The binder covers a patch on an archaeal MobA-like NTP transferase domain-containing protein, made up of one face of a helix, the loop that follows it, the exposed edge of a β-strand and part of a second helix. The binder is a 124-residue nanobody, numbered sequentially along its chain rather than by an antibody scheme. All structures and changes in binding described here are computed, and none is measured.

Target sequence: MSHNVPAVILAAGSSERLGQPKALVNFNGETLIKMAVRQLKDSGCETIVIVTNSDLSFDILSESKGATVVINPAPENGRTGSIHCGLMSLGTENGKMPKRVLIVPVDRCGWTVETVLQLLEQYSSCSPKPAGHPLLLCGKDIEAVMASLPDIPLRDIVGFSTIDAPGIFLNIDTPEDLERLL

Starting nanobody: QVQLVESGGGSVQAGGSLRLSCAASGSTISDLLMAWFRQAPGKGREGVAVIGKSTLYADAVKGRFTISQDNAKNTLYLQMNSLKPEDTAMYYCAASSNFIIINFDKLDGSMDYWGQGTQVTVSS

Predicted complex (target, then binder):
């Protein structure tokens, strides 16, 4: 109750094979971004930041009622650069960096509400197995990420422990990948 | 220094139409995030419409109001059709020169420049 953990959704990616931005791919009558926001809210995350690019920002905003949309001007520089944008937004709003944050790539959608609920019981940086995401980033690891170059993969900066939690490993890159969500 | 001056407010009966204008100076509006807000008596100021790469509207006005801009005249517009008594408010033009962070529910916090407002009154 007293520990509201913010979430940063990474939504700047597109796929040539999907023919559209990954965040706007439809599954079961809603976009992947809308599904992610809904599930995070159902998990008790009240503060949700979505990092995207300028071209997608208004479409994302229309799908993401109540979330803050942050534009990364150079998403090609790497996912860590997008995480920087999200963390900077959280730090600016609160006057300080959060002590815990969920990192949620929109195309890594094999997790469930229960996955997040189990991550939120942890106070050190960890990943769920088998889903692999979302990632919980805690404490000094947040500072280490902020100090790193935007092209350094997050897992090269932070040593994530693992927890067993419901979900599947899934990276959405083709229409066939969507069928694995059932 | 960006300056914004609204005009076009007034009194109208329900079902009527008004067009608000916002003349901008000190910057080119195509370089800005432009928005209309409104504040009804006793209520907080709320976002009505925003225009950037595309447009977004509050649910209460969607389908009735249209935000647009004329870059040659450096002017923002709000076409308000099918007006209702609950549309009665002071309407404000606003702009942001730095719009990397956007939350439609908190859009007023992102605005750098504000007009003085124009009153719209819709009678039954």
């Amino acid at each position: 109750m007293s520990h509201n953990v913010p979430a940063v959704i990474l939504a700047a990616g597109s796929s040539e094979r999907l023919g559209q931005p990954k965040a706007l791919v439809n599954f079961n009558g809603e976009t992947l971004i809308k599904m992610a926001v809904r599930q995070l809210k159902d998990s008790g995350c009240e503060t949700i930041v979505i990092v995207t690019n300028s071209d997608l920002s208004f479409d994302i905003l229309s799908e993401s009622k109540g979330a803050t949309v942050v534009i990364n001007p150079a998403p090609e520089n790497g996912r860590t650069g997008s995480i920087h944008c999200g963390l900077m937004s959280l730090g600016t709003e609160n006057g300080k960096m959060p002590k815990r944050v969920l990192i949620v790539p929109v195309d890594r959608c094999g997790w469930t509400v229960e996955t997040v609920l189990q991550l939120l019981e942890q106070y050190s940086s960890c990943s769920p197995k088998p889903a692999g995401h979302p990632l919980l980033l805690c404490g000094k690891d947040i500072e280490a990420v902020m100090a790193s170059l935007p092209d350094i993969p997050l897992r090269d900066i932070v040593g994530f422990s693992t927890i067993d939690a419901p979900g599947i490993f899934l990276n959405i890159d083709t229409p066939e990948d969507l069928e694995r969500l059932l | 220094q960006v300056q914004l001056v609204e005009s076009g407010g007034g009194s109208v009966q329900a079902g009527g139409s008004l067009r608000l204008s916002c003349a901008a100076s000190g910057s080119t509006i195509s370089d800005l995030l432009m928005a209309w807000f409104r504040q009804a008596p006793g209520k907080g100021r709320e976002g009505v419409a925003v225009i950037g790469k595309s447009t977004l509207y509050a649910d209460a006005v969607k389908g009735r109001f249209t935000i647009s801009q004329d870059n040659a005249k450096n002017t923002l517009y709000l076409q308000m059709n099918s007006l209702k008594p609950e549309d009665t408010a002071m309407y404000y033009c606003a702009a942001s020169s730095n719009f990397i962070i956007i939350n439609f529910d908190k859009l007023d916090g992102s605005m750098d420049y504000w007009g003085q407002g124009t009153q719209v009154t819709v009678s039954s």

At the start, binder Leu33, Val50 and Leu56 gather around target Phe58 on the first helix. In CDR3, binder Ile100 and Ile102 make backbone hydrogen bonds to target Ile71 and Val69 on the strand. Salt bridges join binder Lys53, Asp59 and Lys106 to target Asp55, Lys65 and Glu93, respectively. Every substitution is in the binder, and each variant is compared with the parent, the best design up to that point.

## Variant 1: K53F

K53F, in CDR2, ranks about level with the parent. Binder Lys53 forms a salt bridge with target Asp55, whereas the phenylalanine lies against target Ser54, Phe58 and Ile71. The new packing seems to offset the lost charge pair, and the parent is retained.

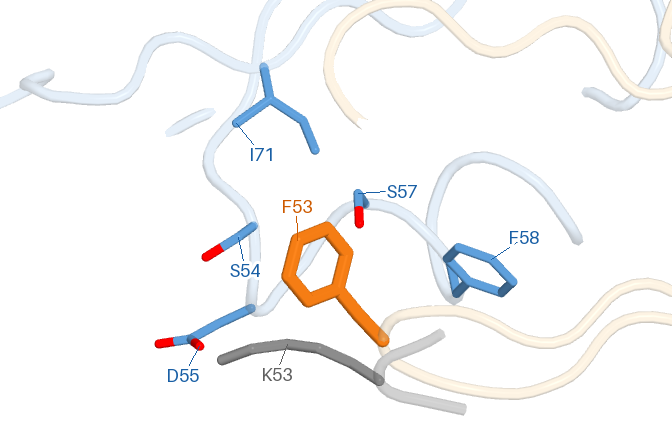
K53F beside target Ser54, Asp55, Phe58 and Ile71, with the old side chain in gray, the new one in orange and target residues in blue. Dashes in these pictures mark polar contacts in a single prediction; the text goes by what most predictions agree on, which may be fewer bonds.

## Variant 2: T55L and F104I

T55L with F104I ranks far lower. In the parent, binder Thr55 only grazes target Phe58, and binder Phe104 only grazes target Leu61. The variant has no reliably modelled binding mode, and the loss cannot be assigned to either substitution.

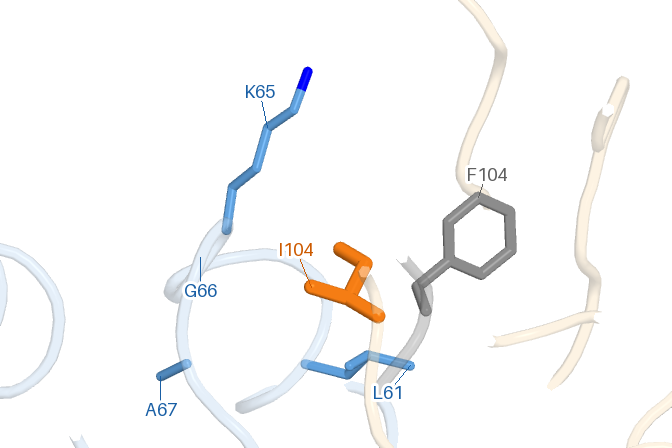
F104I with target Leu61, Lys65, Gly66 and Ala67.

## Variant 3: I51L and I101F

Combining I51L and I101F gives a much poorer predicted binder. Binder Ile51 has marginal contact with target Phe58, while binder Ile101 rests on target Val70 and Ser89. The variant cannot be placed with confidence. An aromatic ring may be too large beside the strand, but this pair does not isolate that effect.

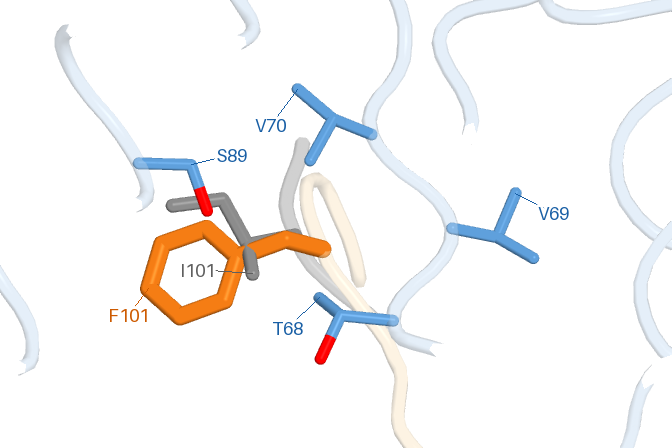
I101F with target Thr68, Val69, Val70 and Ser89.

## Variant 4: G52I

G52I is predicted to destabilize the complex severely. Binder Gly52 just reaches target Phe58, and with isoleucine there no dependable pose emerges. A branched side chain may lack room, or CDR2 may need a backbone conformation that glycine adopts more easily.

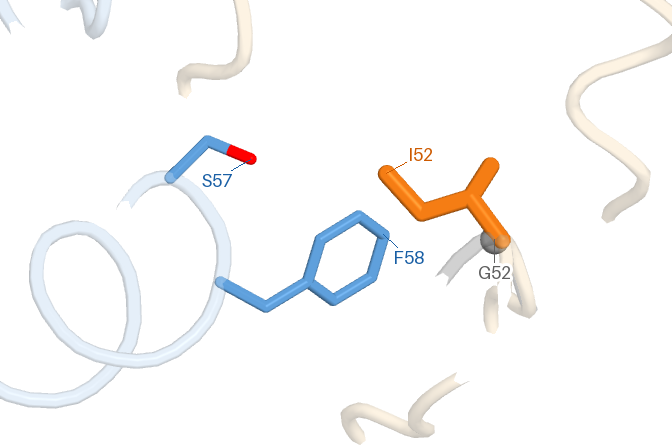
G52I, laid onto the parent's pose, with target Ser57 and Phe58.

## Variant 5: S54I

With S54I the design ranks far worse. Binder Ser54 sits at the fringe of target Phe58, and the isoleucine variant has no well-defined position on the target. Proximity to an aromatic ring apparently does not mean that there is space for a larger hydrophobic group.

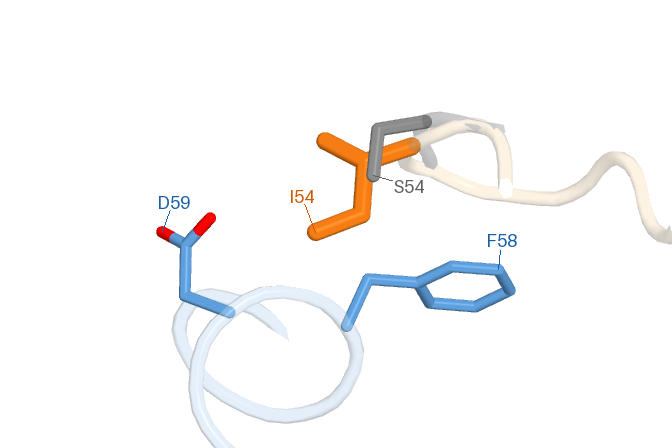
S54I, laid onto the parent's pose, with target Phe58 and Asp59.

## Variant 6: I100F

I100F, in CDR3, ranks higher and becomes the parent. Like the isoleucine, binder Phe100 makes a backbone hydrogen bond to target Ile71 and leans on its side chain. Since the partners are unchanged, the contacts alone do not explain the gain, although a broad ring could cover Ile71 more fully.

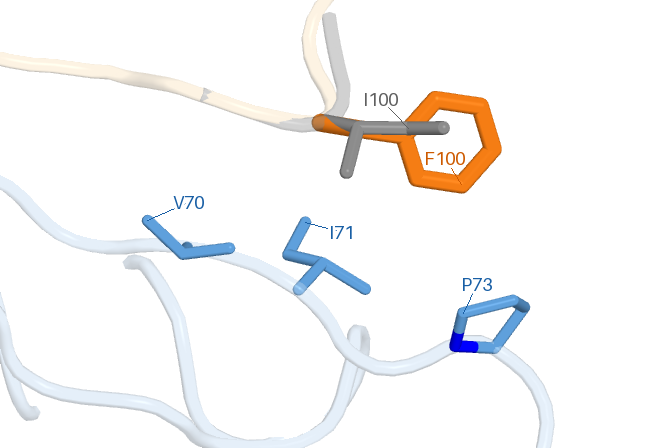
I100F with target Val70, Ile71 and Pro73.

## Variant 7: I101L

I101L is expected to hurt binding and is dropped. In this parent, binder Ile101 contacts target Val70. Leucine also reaches target Thr68 and Ser89, but elsewhere binder Lys62 comes close to the like-charged target Lys65. That repulsion may contribute, as may the loss of a β-branched residue suited to an extended backbone.

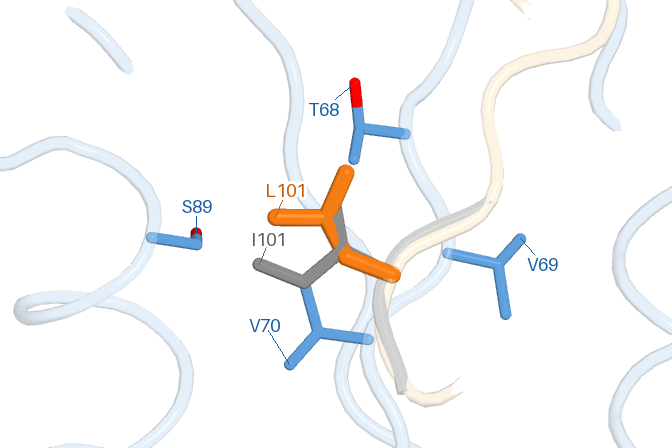
I101L with target Thr68, Val69, Val70 and Ser89.

## Variant 8: K53R

K53R leaves the ranking essentially unchanged and is not adopted. Arginine preserves the salt bridge from binder position 53 to target Asp55 and adds contact with target Ser54. The two basic side chains appear interchangeable here.

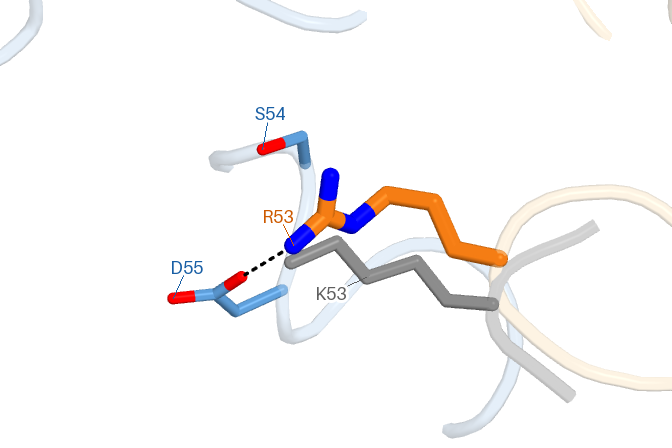
K53R with target Ser54 and Asp55.

## Variant 9: F104L

F104L on its own is a poorer predicted binder. The leucine sits more firmly against target Leu61 than binder Phe104 does, and binder Asp105 gains a hydrogen bond to the backbone of target Gly66. However, binder Lys106 loses its salt bridge with target Glu93. The aromatic ring may help to shape CDR3 in a way that its light target contact does not reveal.

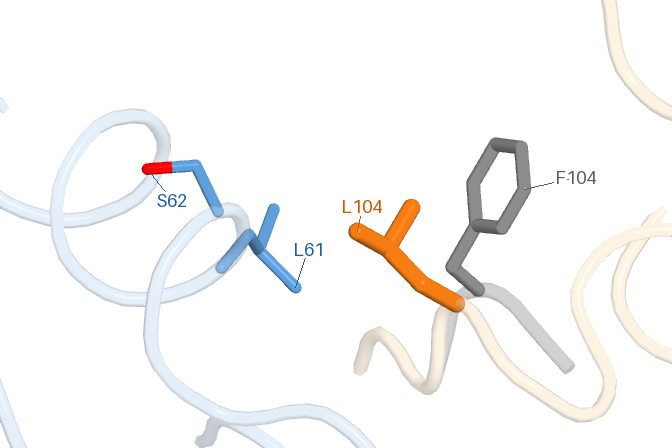
F104L with target Leu61 and Ser62.

## Variant 10: S54L

S54L ranks far below the parent. Binder Ser54 now lies directly against target Phe58, and replacing it with leucine leaves no trustworthy model of the complex. Leucine and isoleucine branch differently yet fare alike, which points to bulk as the likely problem.

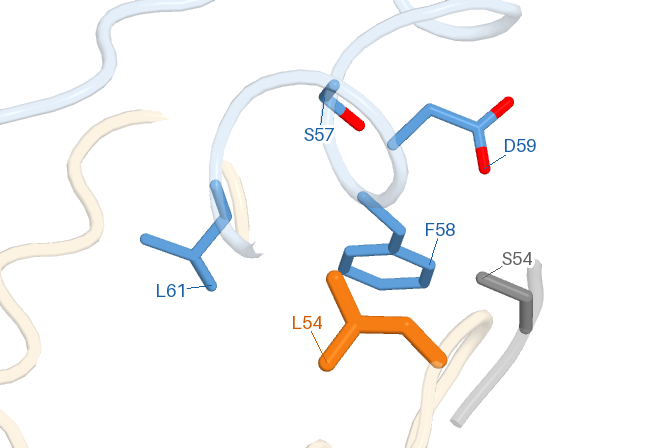
S54L with target Ser57, Phe58, Asp59 and Leu61.

## Variant 11: V50M

V50M is expected to hurt binding greatly. Binder Val50 contacts target Phe58, whereas the methionine variant cannot be positioned with any certainty. Both residues are nonpolar, so the longer chain probably overfills a close fit around the target's ring.

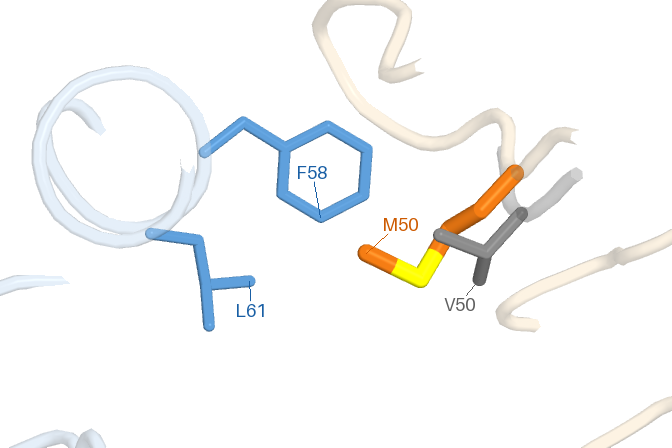
V50M with target Phe58 and Leu61.

## Variant 12: K53F

K53F, now made alongside Phe100, ranks better and is carried forward. The salt bridge to target Asp55 again gives way to packing against target Ser54, Phe58 and Ile71. Binder Ile102 gains contact with target Phe58 as binder Leu33 loses it, and the bridge from binder Lys106 to target Glu93 opens.

This substitution makes no real difference in the starting design, so its value seems to depend on context. Binder Phe53 and Phe100 both touch target Ile71 and may form a joint hydrophobic cover over it.

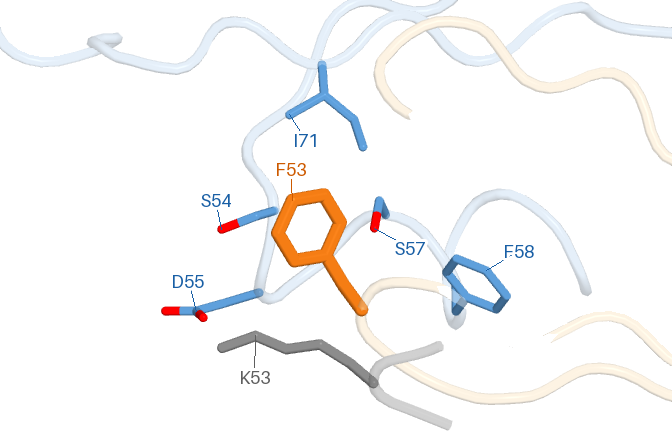
K53F with target Ser54, Asp55, Phe58 and Ile71.

## Variant 13: G52I and D105Y

Together, G52I and D105Y rank much lower. Binder Gly52 skims target Phe58, and binder Asp105 skims target Lys65 and Gly66. The variant settles into no convincing pose. G52I alone has the same effect in variant 4 and could account for the result, leaving the role of tyrosine unclear.

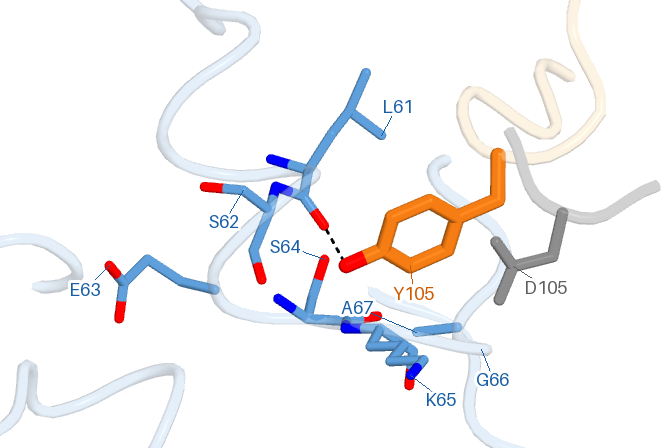
D105Y with target Leu61, Ser62, Lys65, Gly66 and Ala67.

## Variant 14: S54G and L56V

The pair S54G and L56V is predicted to stabilize the complex, and both enter the parent. Binder Gly54 largely gives up the serine's contact with target Phe58. Binder Val56 keeps the leucine's contacts with target Phe58, Leu61 and Ser62 and adds Lys65, to which binder Phe104 gains a backbone hydrogen bond. Smaller side chains may let the nanobody sit closer to the helix and loop, but neither substitution can be credited separately.

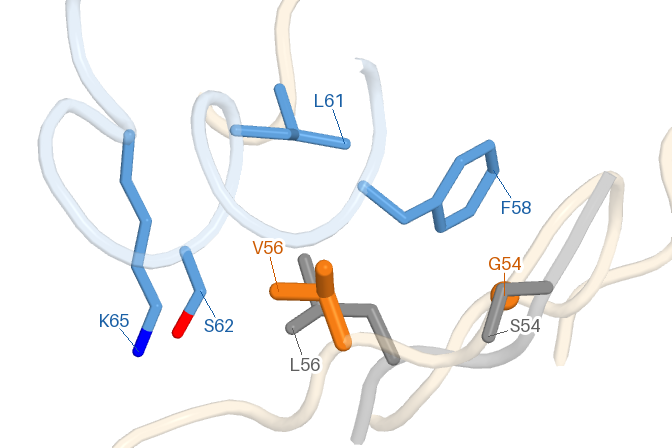
L56V and S54G with target Phe58, Leu61, Ser62 and Lys65.

## Variant 15: I51L and D105Y

I51L plus D105Y ranks neither better nor worse to any real extent, so the parent stands. Binder Leu51, like the isoleucine, hardly meets target Phe58. Binder Tyr105 lies across target Lys65 and Gly66, which the aspartate only brushes. Tolerance of this pair suggests that I101F and G52I drive the losses in variants 3 and 13, although the parents differ.

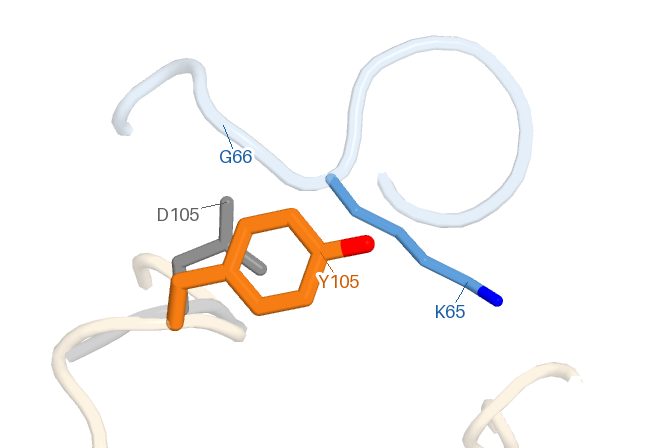
D105Y with target Lys65 and Gly66.

## Variant 16: K106R

K106R is expected to have little effect on binding and is set aside. Binder Lys106 has only faint contact with target Glu93, while arginine forms a salt bridge with it and a hydrogen bond to target Thr68. Binder Asp105 also moves against target Lys65. These polar gains may be offset by the cost of shedding water and immobilizing a flexible side chain.

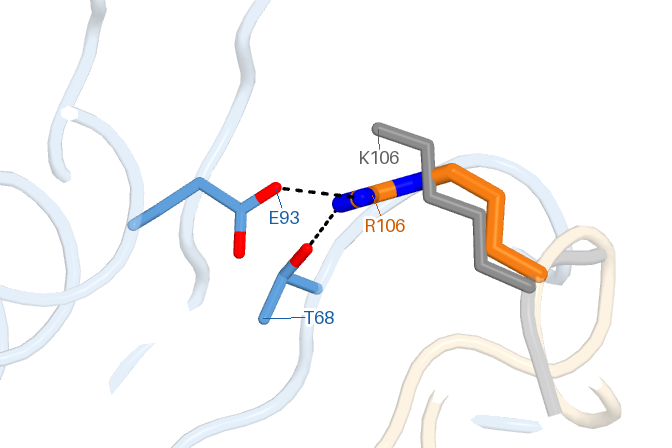
K106R with target Thr68 and Glu93.

## Variant 17: G54P

G54P ranks far worse than the parent. Binder Gly54 is only just in contact with target Phe58, and the proline variant yields no reliable complex. Proline adds a ring and restricts the backbone, either of which could disturb a closely fitted CDR2 turn.

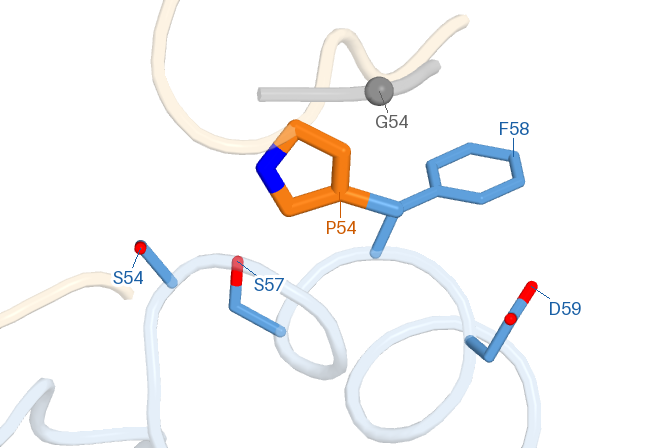
G54P with target Ser54, Ser57, Phe58 and Asp59.

## The resulting design

The best design is variant 14, which carries K53F, S54G, L56V and I100F. It ranks far higher than the starting nanobody, and its interface is predicted with confidence.

Final nanobody: QVQLVESGGGSVQAGGSLRLSCAASGSTISDLLMAWFRQAPGKGREGVAVIGFGTVYADAVKGRFTISQDNAKNTLYLQMNSLKPEDTAMYYCAASSNFFIINFDKLDGSMDYWGQGTQVTVSS

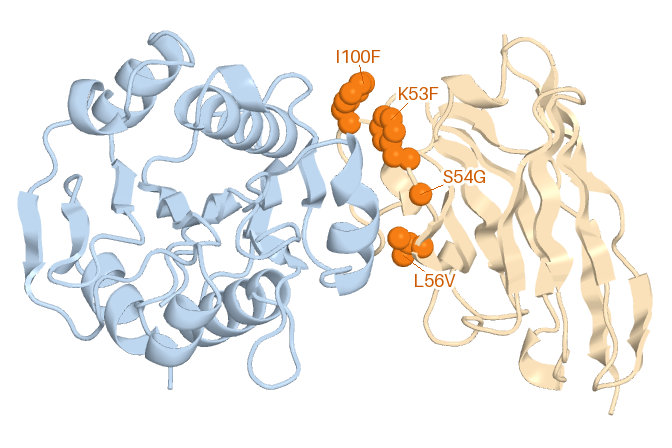
The whole final complex, with the target in pale blue, the binder in pale orange and side chains that differ from the start as orange spheres.

## What the target favors

The predictions favor a closely fitted hydrophobic surround for target Phe58 and Leu61. Binder Val50, Phe53, Val56 and Ile102 all contact Phe58, and the last two also cover Leu61. Phenylalanine is preferred at binder position 100, over target Ile71, and with it in place phenylalanine also outranks lysine at position 53.

Along the target's strand and loop, the models favor backbone pairing, from binder Phe100 to target Ile71, Ile102 to Val69 and Phe104 to Lys65. Binder Ile101 rests on target Val70, and the polar binder Asn103 hydrogen-bonds to target Thr68 and the Gly66 backbone. Target Lys65 also makes a hydrogen bond with the backbone of binder Tyr57 and a salt bridge with binder Asp59. The salt bridges to target Asp55 and Glu93 appear dispensable.

The predictions argue against methionine at binder position 50, isoleucine at 52, and isoleucine, leucine or proline at 54. Leucine also ranks below isoleucine at 101 and below phenylalanine at 104. They favor glycine at 52 and glycine or serine at 54, keeping CDR2 compact beside the helix while aromatic side chains cover target Ile71.